# Mutations in a minibinder against a tail fiber protein

Target, a tail fiber protein: MPIPGSGAISFAALRNEFGGGNPVYISDYFRGGPRVPNTGTNAGVPTGGILYLSNFRNASAATPFTFSMSPSYLTGSWAQSTQGTVSRGSTGSFSGGTGNYSITNAVVTSGQATVSRNGNNVTVSATGRNTSRIGTVQVTATDGVTTLTANINYEYSFGTPL

Starting binder: MPDFKKNRKNFKKLRKLVKDFLKEKGLKEKLWVFIHRDIVEENGEPKYVISVIAFRAEDGTLLLKDIFDEDDLKDEKSVKEILEVIKEKLEKLQ

Folding the sequences together gives this model.
């Protein structure tokens, strides 16, 4: 439970939200220290100096949900003049938020490719002959509360090399 | 002056000159180089480009990716400039 925005704040409230022992060691609760994440929500909590319990109003142990695809740039080649298929994978990386992550969608937003997903893995496949397949896939993910997107860029080459 | 036939002819010439350069420098076995005309989308509009992509032949590692405006193929000066840029970049990939 986030620290209340008003009223009395106890050491028990700090311990319940951020962890720590009994007794509470208040110096553990600087922003960016072992107990309090360095987030915008916690901007009222100093990084050093004097700590007052009122510094923790609305503070929360929650960290922001983040999402990215790795690699975000997919390359490959079909080094023959015949028609061929190039497939490359990318994996979702997550942090923060609720901790309960899923990829909910992946769509080709430009170019000529197909996309499939299996759990946190996204595969971008393209077929071609003596051409390039260049474009973007947008991947959507959620932690159950917040939804974020990330792009994968793909560039595949088809044909006999020069 | 725009000339679709001239652009196509100059594109084929560029590819041949790069191929000849790769042979001259002994790079054909070391690099897989692709030069393609393509259409990409920028802000919802088609854009015609020349893609130059080079991989290390041994393991498929991407070593070079470059894009040029296809419209630059209408101008002999621009074709020569593109050729020199490509040659310089390919030579540095050793």
């Amino acid at each position: 439970m986030p620290i209340p925005g008003s009223g009395a704040i106890s050491f028990a409230a700090l311990r319940n939200e951020f962890g720590g022992g009994n007794p509470v060691y208040i110096s553990d609760y600087f922003r960016g220290g072992p107990r309090v994440p360095n987030t915008g929500t916690n901007a009222g909590v100093p990084t050093g100096g004097i700590l007052y319990l009122s510094n923790f109003r609305n503070a929360s142990a929650a960290t922001p949900f983040t999402f990215s695809m790795s690699p975000s740039y997919l390359t490959g080649s079909w080094a023959q003049s015949t028609q061929g298929t190039v497939s490359r994978g990318s994996t979702g990386s997550f942090s923060g938020g609720t901790g309960n992550y899923s990829i909910t969608n992946a769509v080709v937003t430009s170019g000529q490719a197909t996309v499939s997903r299996n759990g946190n893995n996204v595969t971008v496949s393209a077929t071609g002959r003596n051409t390039s397949r260049i474009g973007t896939v947008q991947v959507t993910a959620t932690d159950g509360v917040t939804t974020l997107t990330a792009n994968i860029n793909y560039e595949y080459s088809f044909g006999t090399p020069l | 002056m725009p000339d679709f036939k001239k652009n196509r002819k100059n594109f084929k010439k560029l590819r041949k000159l790069v191929k000849d350069f790769l042979k001259e420098k002994g790079l054909k076995e070391k690099l897989w180089v692709f030069i393609h005309r393509d259409i990409v989308e920028e802000n919802g509009e088609p854009k015609y480009v020349i893609s130059v992509i080079a991989f290390r032949a041994e393991d498929g590692t991407l070593l070079l990716k470059d894009i040029f405006d296809e419209d630059d193929l209408k101008d002999e000066k621009s074709v020569k400039e593109i050729l020199e840029v490509i040659k310089e970049k390919l030579e540095k990939l050793q």

All structures and binding effects described here were predicted rather than measured, and they may be mistaken.

## E41R

The mutation E41R left predicted binding essentially unchanged. On the binder's first strand, E41 had only grazed target S110, and arginine found no steady partner, so the charge reversal probably mattered little. The starting design remained the running best.

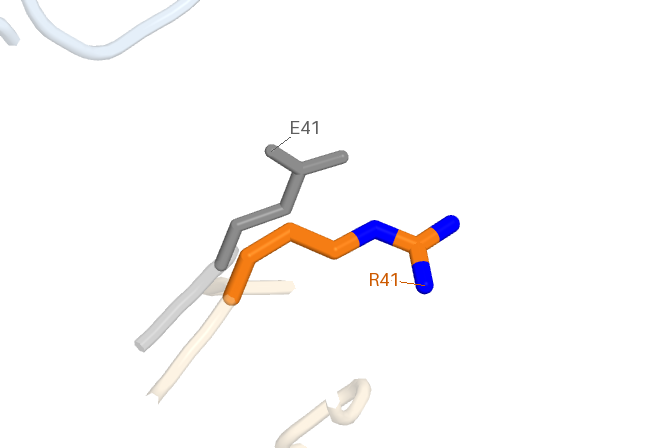
E41R, with the old side chain gray and the new one orange; target residues, blue in other close-ups, are too distant to appear. Here and below, any dashes link polar atoms that lie close in one sampled model; the text follows the consensus of the predictions, so the two can differ.

## R8K/R15Y

R8K/R15Y was predicted to boost binding greatly and became the running best. In the binder's first helix, position 8 made no steady target contact with either side chain. Y15, however, rested against target L162, which R15 had only brushed. A ring covering leucine was a plausible benefit, although neither mutation was tested alone.

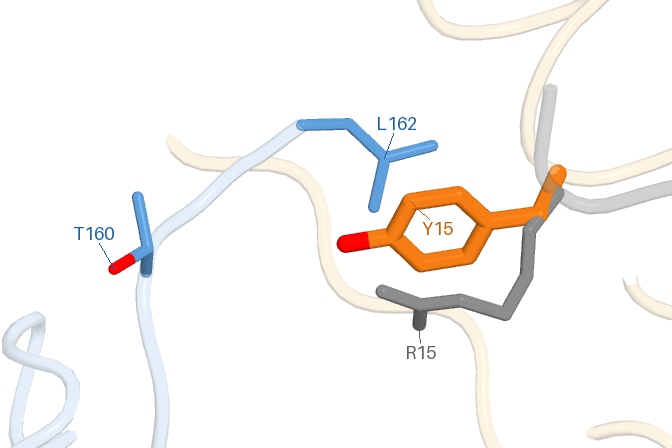
R15Y beside target T160 and L162.

## Y15R/F34Y

With Y15R/F34Y, predicted binding improved, and both mutations were kept alongside K8. Restoring arginine gave up most of position 15's contact with target L162. On the first strand, binder Y34 retained phenylalanine's contacts with target S77, S157, G159 and P161, lost A79, and added a hydrogen bond to the G159 backbone. That bond may have outweighed the lost packing.

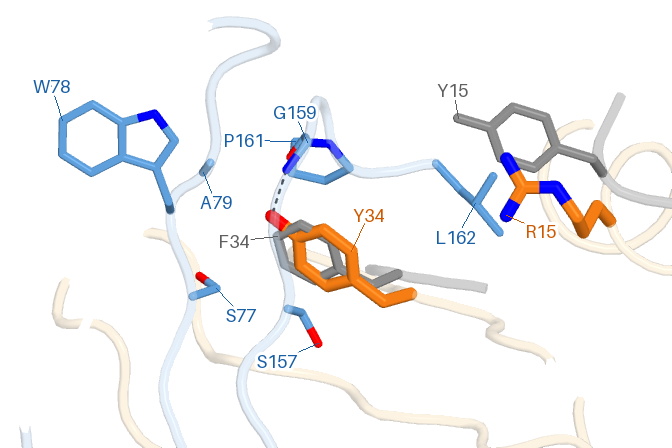
F34Y and Y15R with target S77, S157, G159, P161 and L162.

## K28A/V33F/Y34H

The predicted effect of K28A/V33F/Y34H was strongly negative, and the mutant was discarded. Binder V33 had paired backbone to backbone with target L162, which loop residue K28 lightly touched. No reliable complex emerged, so crowding by F33 and poorer packing by H34 remained conjectures.

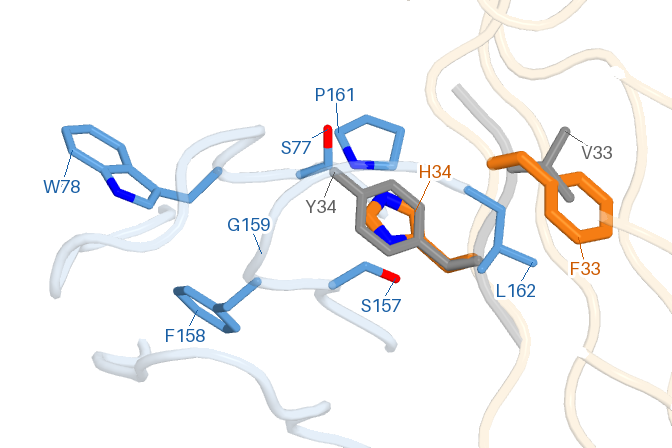
Y34H and V33F, overlaid on the earlier pose, near target S77, G159 and L162.

## H36E/I53A

H36E/I53A sharply reduced predicted binding and was dropped. Binder H36 had contacted target S132 and hydrogen-bonded to S157, while I53, on the second strand, lay against target E155. The mutant could not be placed with confidence. Removing a ring and shortening a hydrophobic side chain may have left this patch poorly covered.

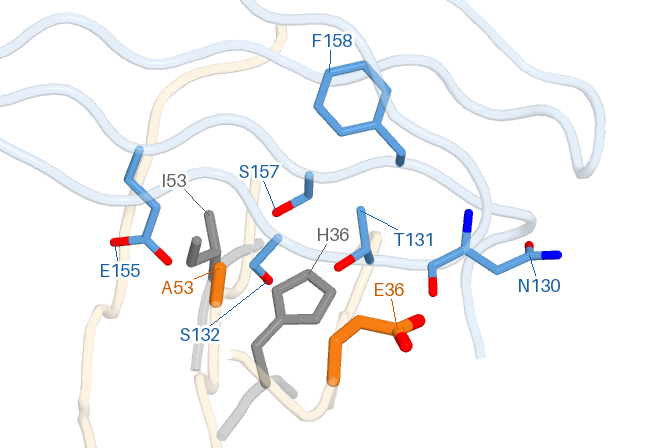
H36E and I53A with target S132, E155 and S157.

## W32K/R37Y/K65R

The W32K/R37Y/K65R mutant was expected to be a much weaker binder, so the running best stood. Binder W32 had covered target A79 and P161, binder K65 had formed a salt bridge with target E155, and binder R37 had lacked a steady partner. Losing tryptophan's broad surface was a plausible cause, but no dependable pose was available to check this.

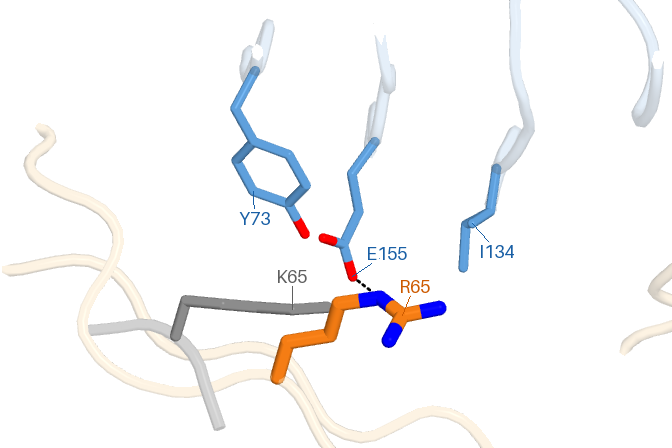
K65R near target Y73, I134 and E155.

## H36F

H36F improved predicted binding and was carried forward. Phenylalanine gave up histidine's hydrogen bond to target S157 but kept its packing against S132 and S157 and also reached T131. Elsewhere, binder D38 gained a hydrogen bond to target S132. This single mutation suggested that a nonpolar ring could suit a serine and threonine surface, whose carbon atoms also offer packing.

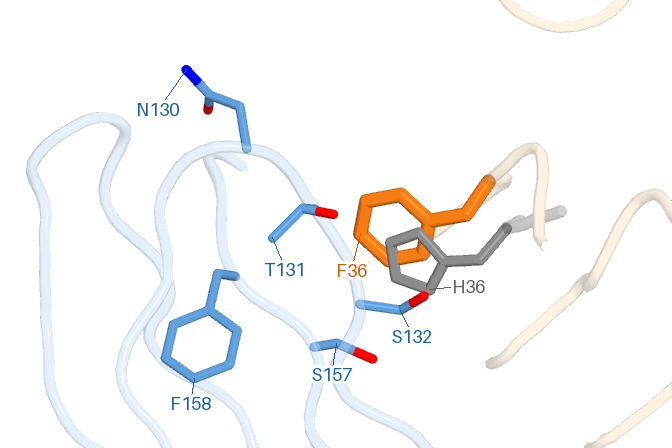
H36F against target T131, S132 and S157.

## Y34F/F36N

Y34F/F36N was predicted to diminish binding greatly and was not kept. Without its hydroxyl, binder residue 34 lost hydrogen bonds to target S77 and G159. Binder N36 bonded to the target backbone at T131 and F158 but no longer lay against S132 and S157, and binder I53 and F55 also lost contacts. The new hydrogen bonds apparently could not repay these losses.

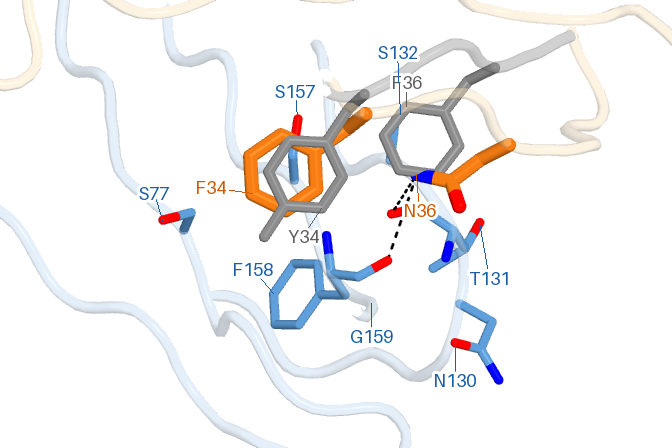
Y34F and F36N with target S77, T131, F158 and G159.

## D3N

Predicted binding was about the same after D3N. Neither aspartate nor asparagine at this first-helix position steadily touched the target, which probably explained the neutral result. The running best kept D3.

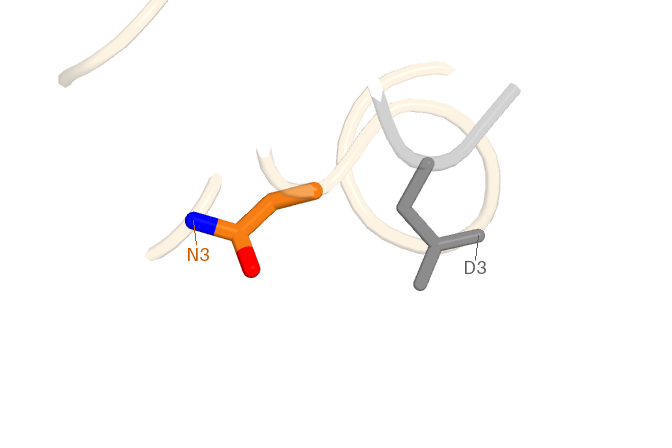
D3N, with no target residue near enough to draw.

## W32V

W32V had a large negative predicted effect and was rejected. On the binder's first strand, tryptophan had spanned target A79 and P161, whereas valine scarcely reached P161. The binder shifted, and its Y34 lost the hydrogen bond to target G159. The large ring therefore seemed to help hold neighboring residues in position.

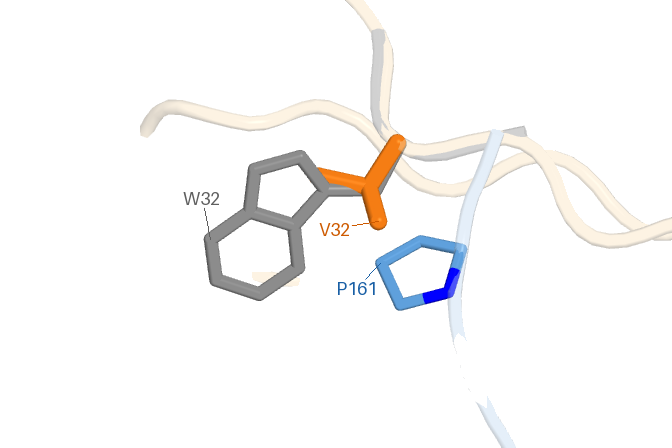
W32V beside target P161, with the old binder overlaid on the new pose.

## K28R/D38V/I67R

K28R/D38V/I67R was expected to give a stronger binder and became the running best. Binder R28 kept lysine's hydrogen bond to the target L162 backbone and added packing there. V38 stayed against target I134 but lost aspartate's bond to S132. On the third strand, R67 formed a salt bridge with target E155, where isoleucine had made no steady contact. It took over this role from binder K65, and binder S51 gained a hydrogen bond to the same glutamate. The benefit could not be assigned to any one mutation.

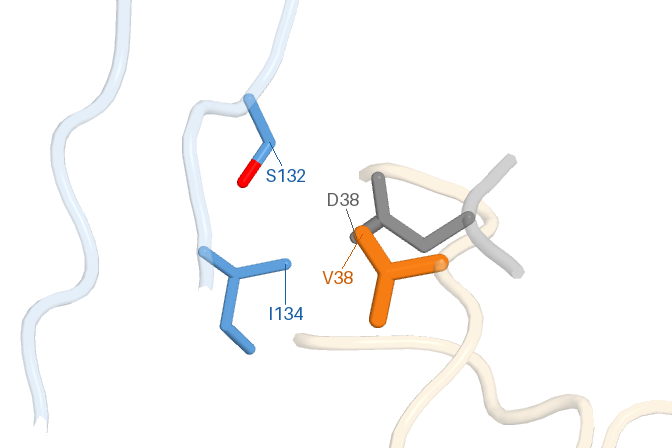
D38V with target S132 and I134.

## Y34Q/F36E

Predicted binding fell steeply with Y34Q/F36E, which was set aside. The two binder rings had covered a surface running from target S77 and P161 across S157 to N130. Flexible polar side chains probably could not replace them, although the mutant yielded no trustworthy pose.

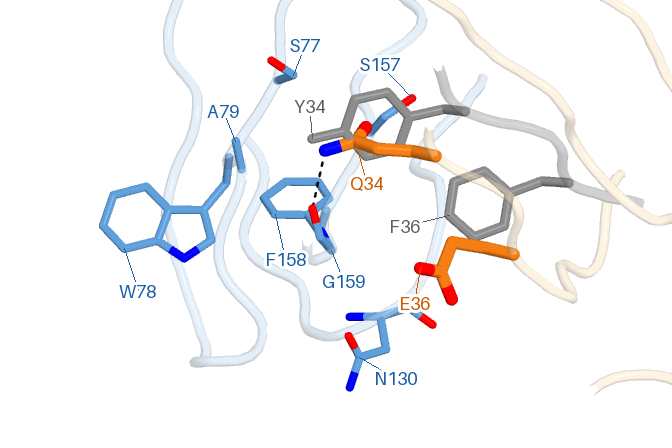
Y34Q and F36E near target S77, N130, S157 and G159.

## F36E/I53A

For F36E/I53A, the predicted effect was strongly negative, leaving the running best in place. Binder E36 still touched target T131 and S132 but lost N130 and S157. Binder A53 lost isoleucine's contact with target E155 and only skimmed S157. As with H36E/I53A, thinner packing was a likely cause, perhaps worsened by adding negative charge near the target's glutamate.

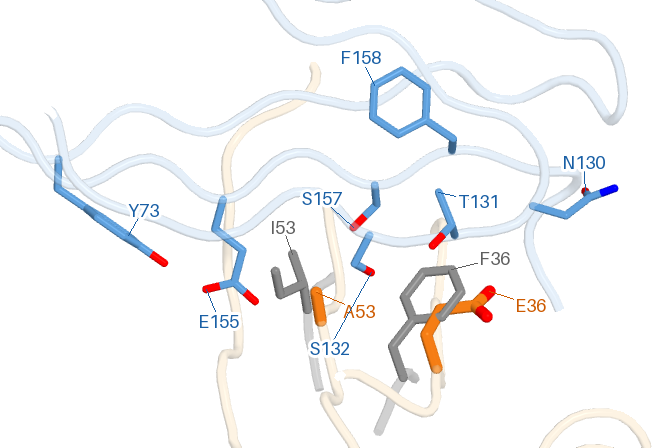
F36E and I53A with target N130, T131, S132, E155 and S157.

## W32V/Y34D/I35H

W32V/Y34D/I35H greatly reduced predicted binding and was discarded. The original first-strand residues had together contacted target S77, A79, S157, G159, P161 and L162, and the mutant had no convincing pose. W32V had been damaging alone, so the further cost of the other mutations was unknown.

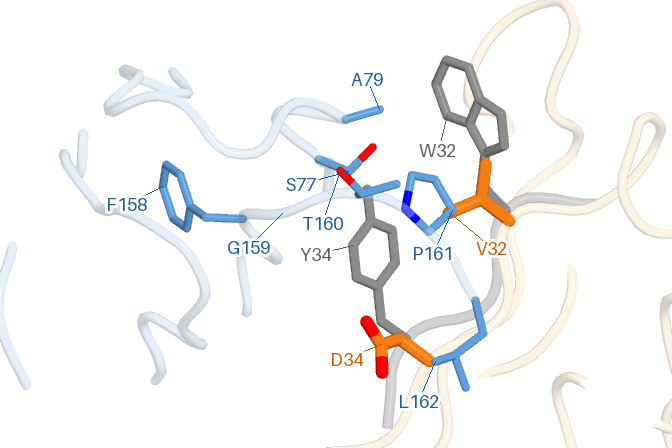
Y34D and W32V, overlaid on the earlier pose, near target S77, A79, G159 and P161.

## L22W/R28I

L22W/R28I was predicted to diminish binding severely and was not retained. Binder L22, in the first helix, and R28 had both pressed against target L162. W22 made no steady target contact, and I28 lost the hydrogen bond and most of the packing. Binder F36 also lost target S132 and S157. The site around the target leucine seemed to need a particular fit, which added hydrophobicity did not supply.

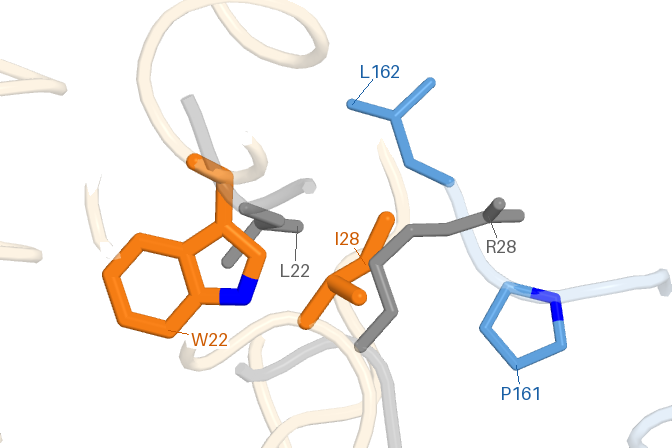
R28I and L22W beside target P161 and L162.

## Y34Q/I53Y

Y34Q/I53Y was expected to make a far weaker binder, and the running best stood. Binder Q34 hydrogen-bonded to target S77, S157 and G159 but lost the ring's packing. Y53 reached beyond isoleucine's footprint, bonding to target S132 and E155, while binder F36 lost target S132 and binder V38 lost target I134. Extra hydrogen bonds again seemed a poor exchange for established packing.

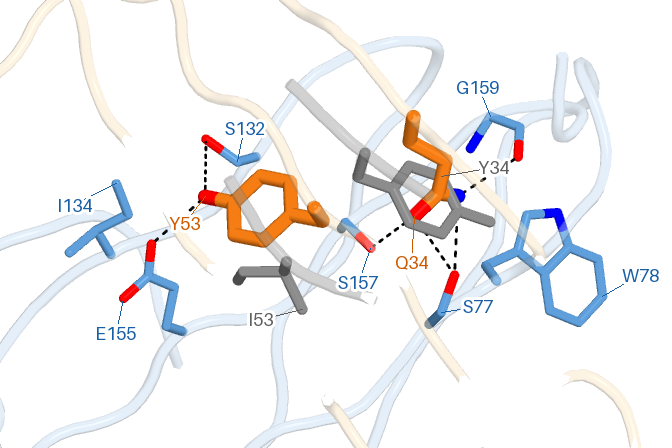
Y34Q and I53Y with target S77, S132, E155, S157 and G159.

## Y34F/F36N/I53R

With Y34F/F36N/I53R, predicted binding was much reduced, and the mutant was dropped. Binder F34 packed broadly but lacked the bond to target G159. N36 formed hydrogen bonds to target T131 and S132 while losing N130 and S157. R53 added a salt bridge to target E155, yet this did not rescue the previously unfavorable Y34F/F36N pair.

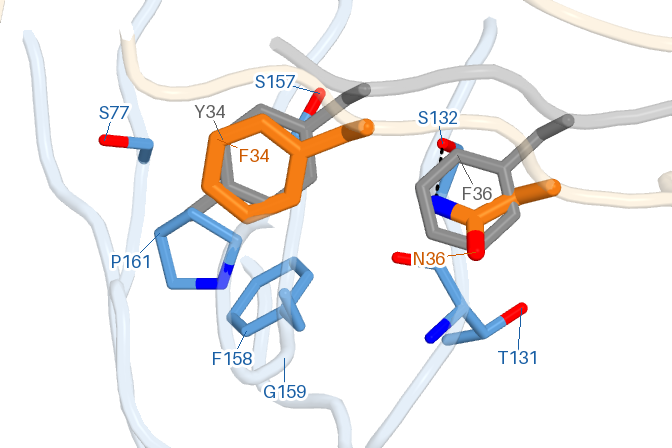
Y34F and F36N with target S77, T131, S132, S157 and G159.

## The resulting design: R8K/K28R/F34Y/H36F/D38V/I67R

The best design overall came from the K28R/D38V/I67R mutant. Its interface was modelled with confidence, and its predicted binding was greatly improved over the start.

Final binder: MPDFKKNKKNFKKLRKLVKDFLKEKGLREKLWVYIFRVIVEENGEPKYVISVIAFRAEDGTLLLKDRFDEDDLKDEKSVKEILEVIKEKLEKLQ

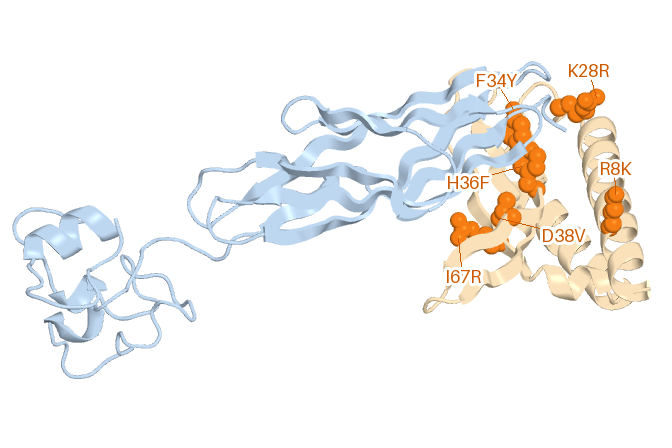
The final complex, with the target pale blue, the binder pale orange and side chains that differ from the start as orange spheres.

## What the predictions favored

The predictions favored a row of aromatic residues on the binder's first strand: tryptophan at 32 over target A79 and P161, tyrosine at 34 packing across target S77 and S157 and bonding to the G159 backbone, and phenylalanine at 36 against target N130 to S132 and S157. Single mutations supported W32 and F36, whereas the evidence for Y34 came from combinations.

Target L162 was best accommodated by binder V18, K19, L22, V33 and I35, with its backbone held by hydrogen bonds from binder V33 and R28. Target E155 was met by hydrophobic I53, polar S51 and positively charged R67 from the binder. Binder V38 covered target I134, and binder F55 lay along target T75 to S77.

The predictions argued against shrinking binder W32, and against combinations that put small polar or acidic residues at 34 or 36 or disturbed L22 and R28, even when new hydrogen bonds appeared. The charge changes tried at peripheral binder positions 3 and 41 made little predicted difference.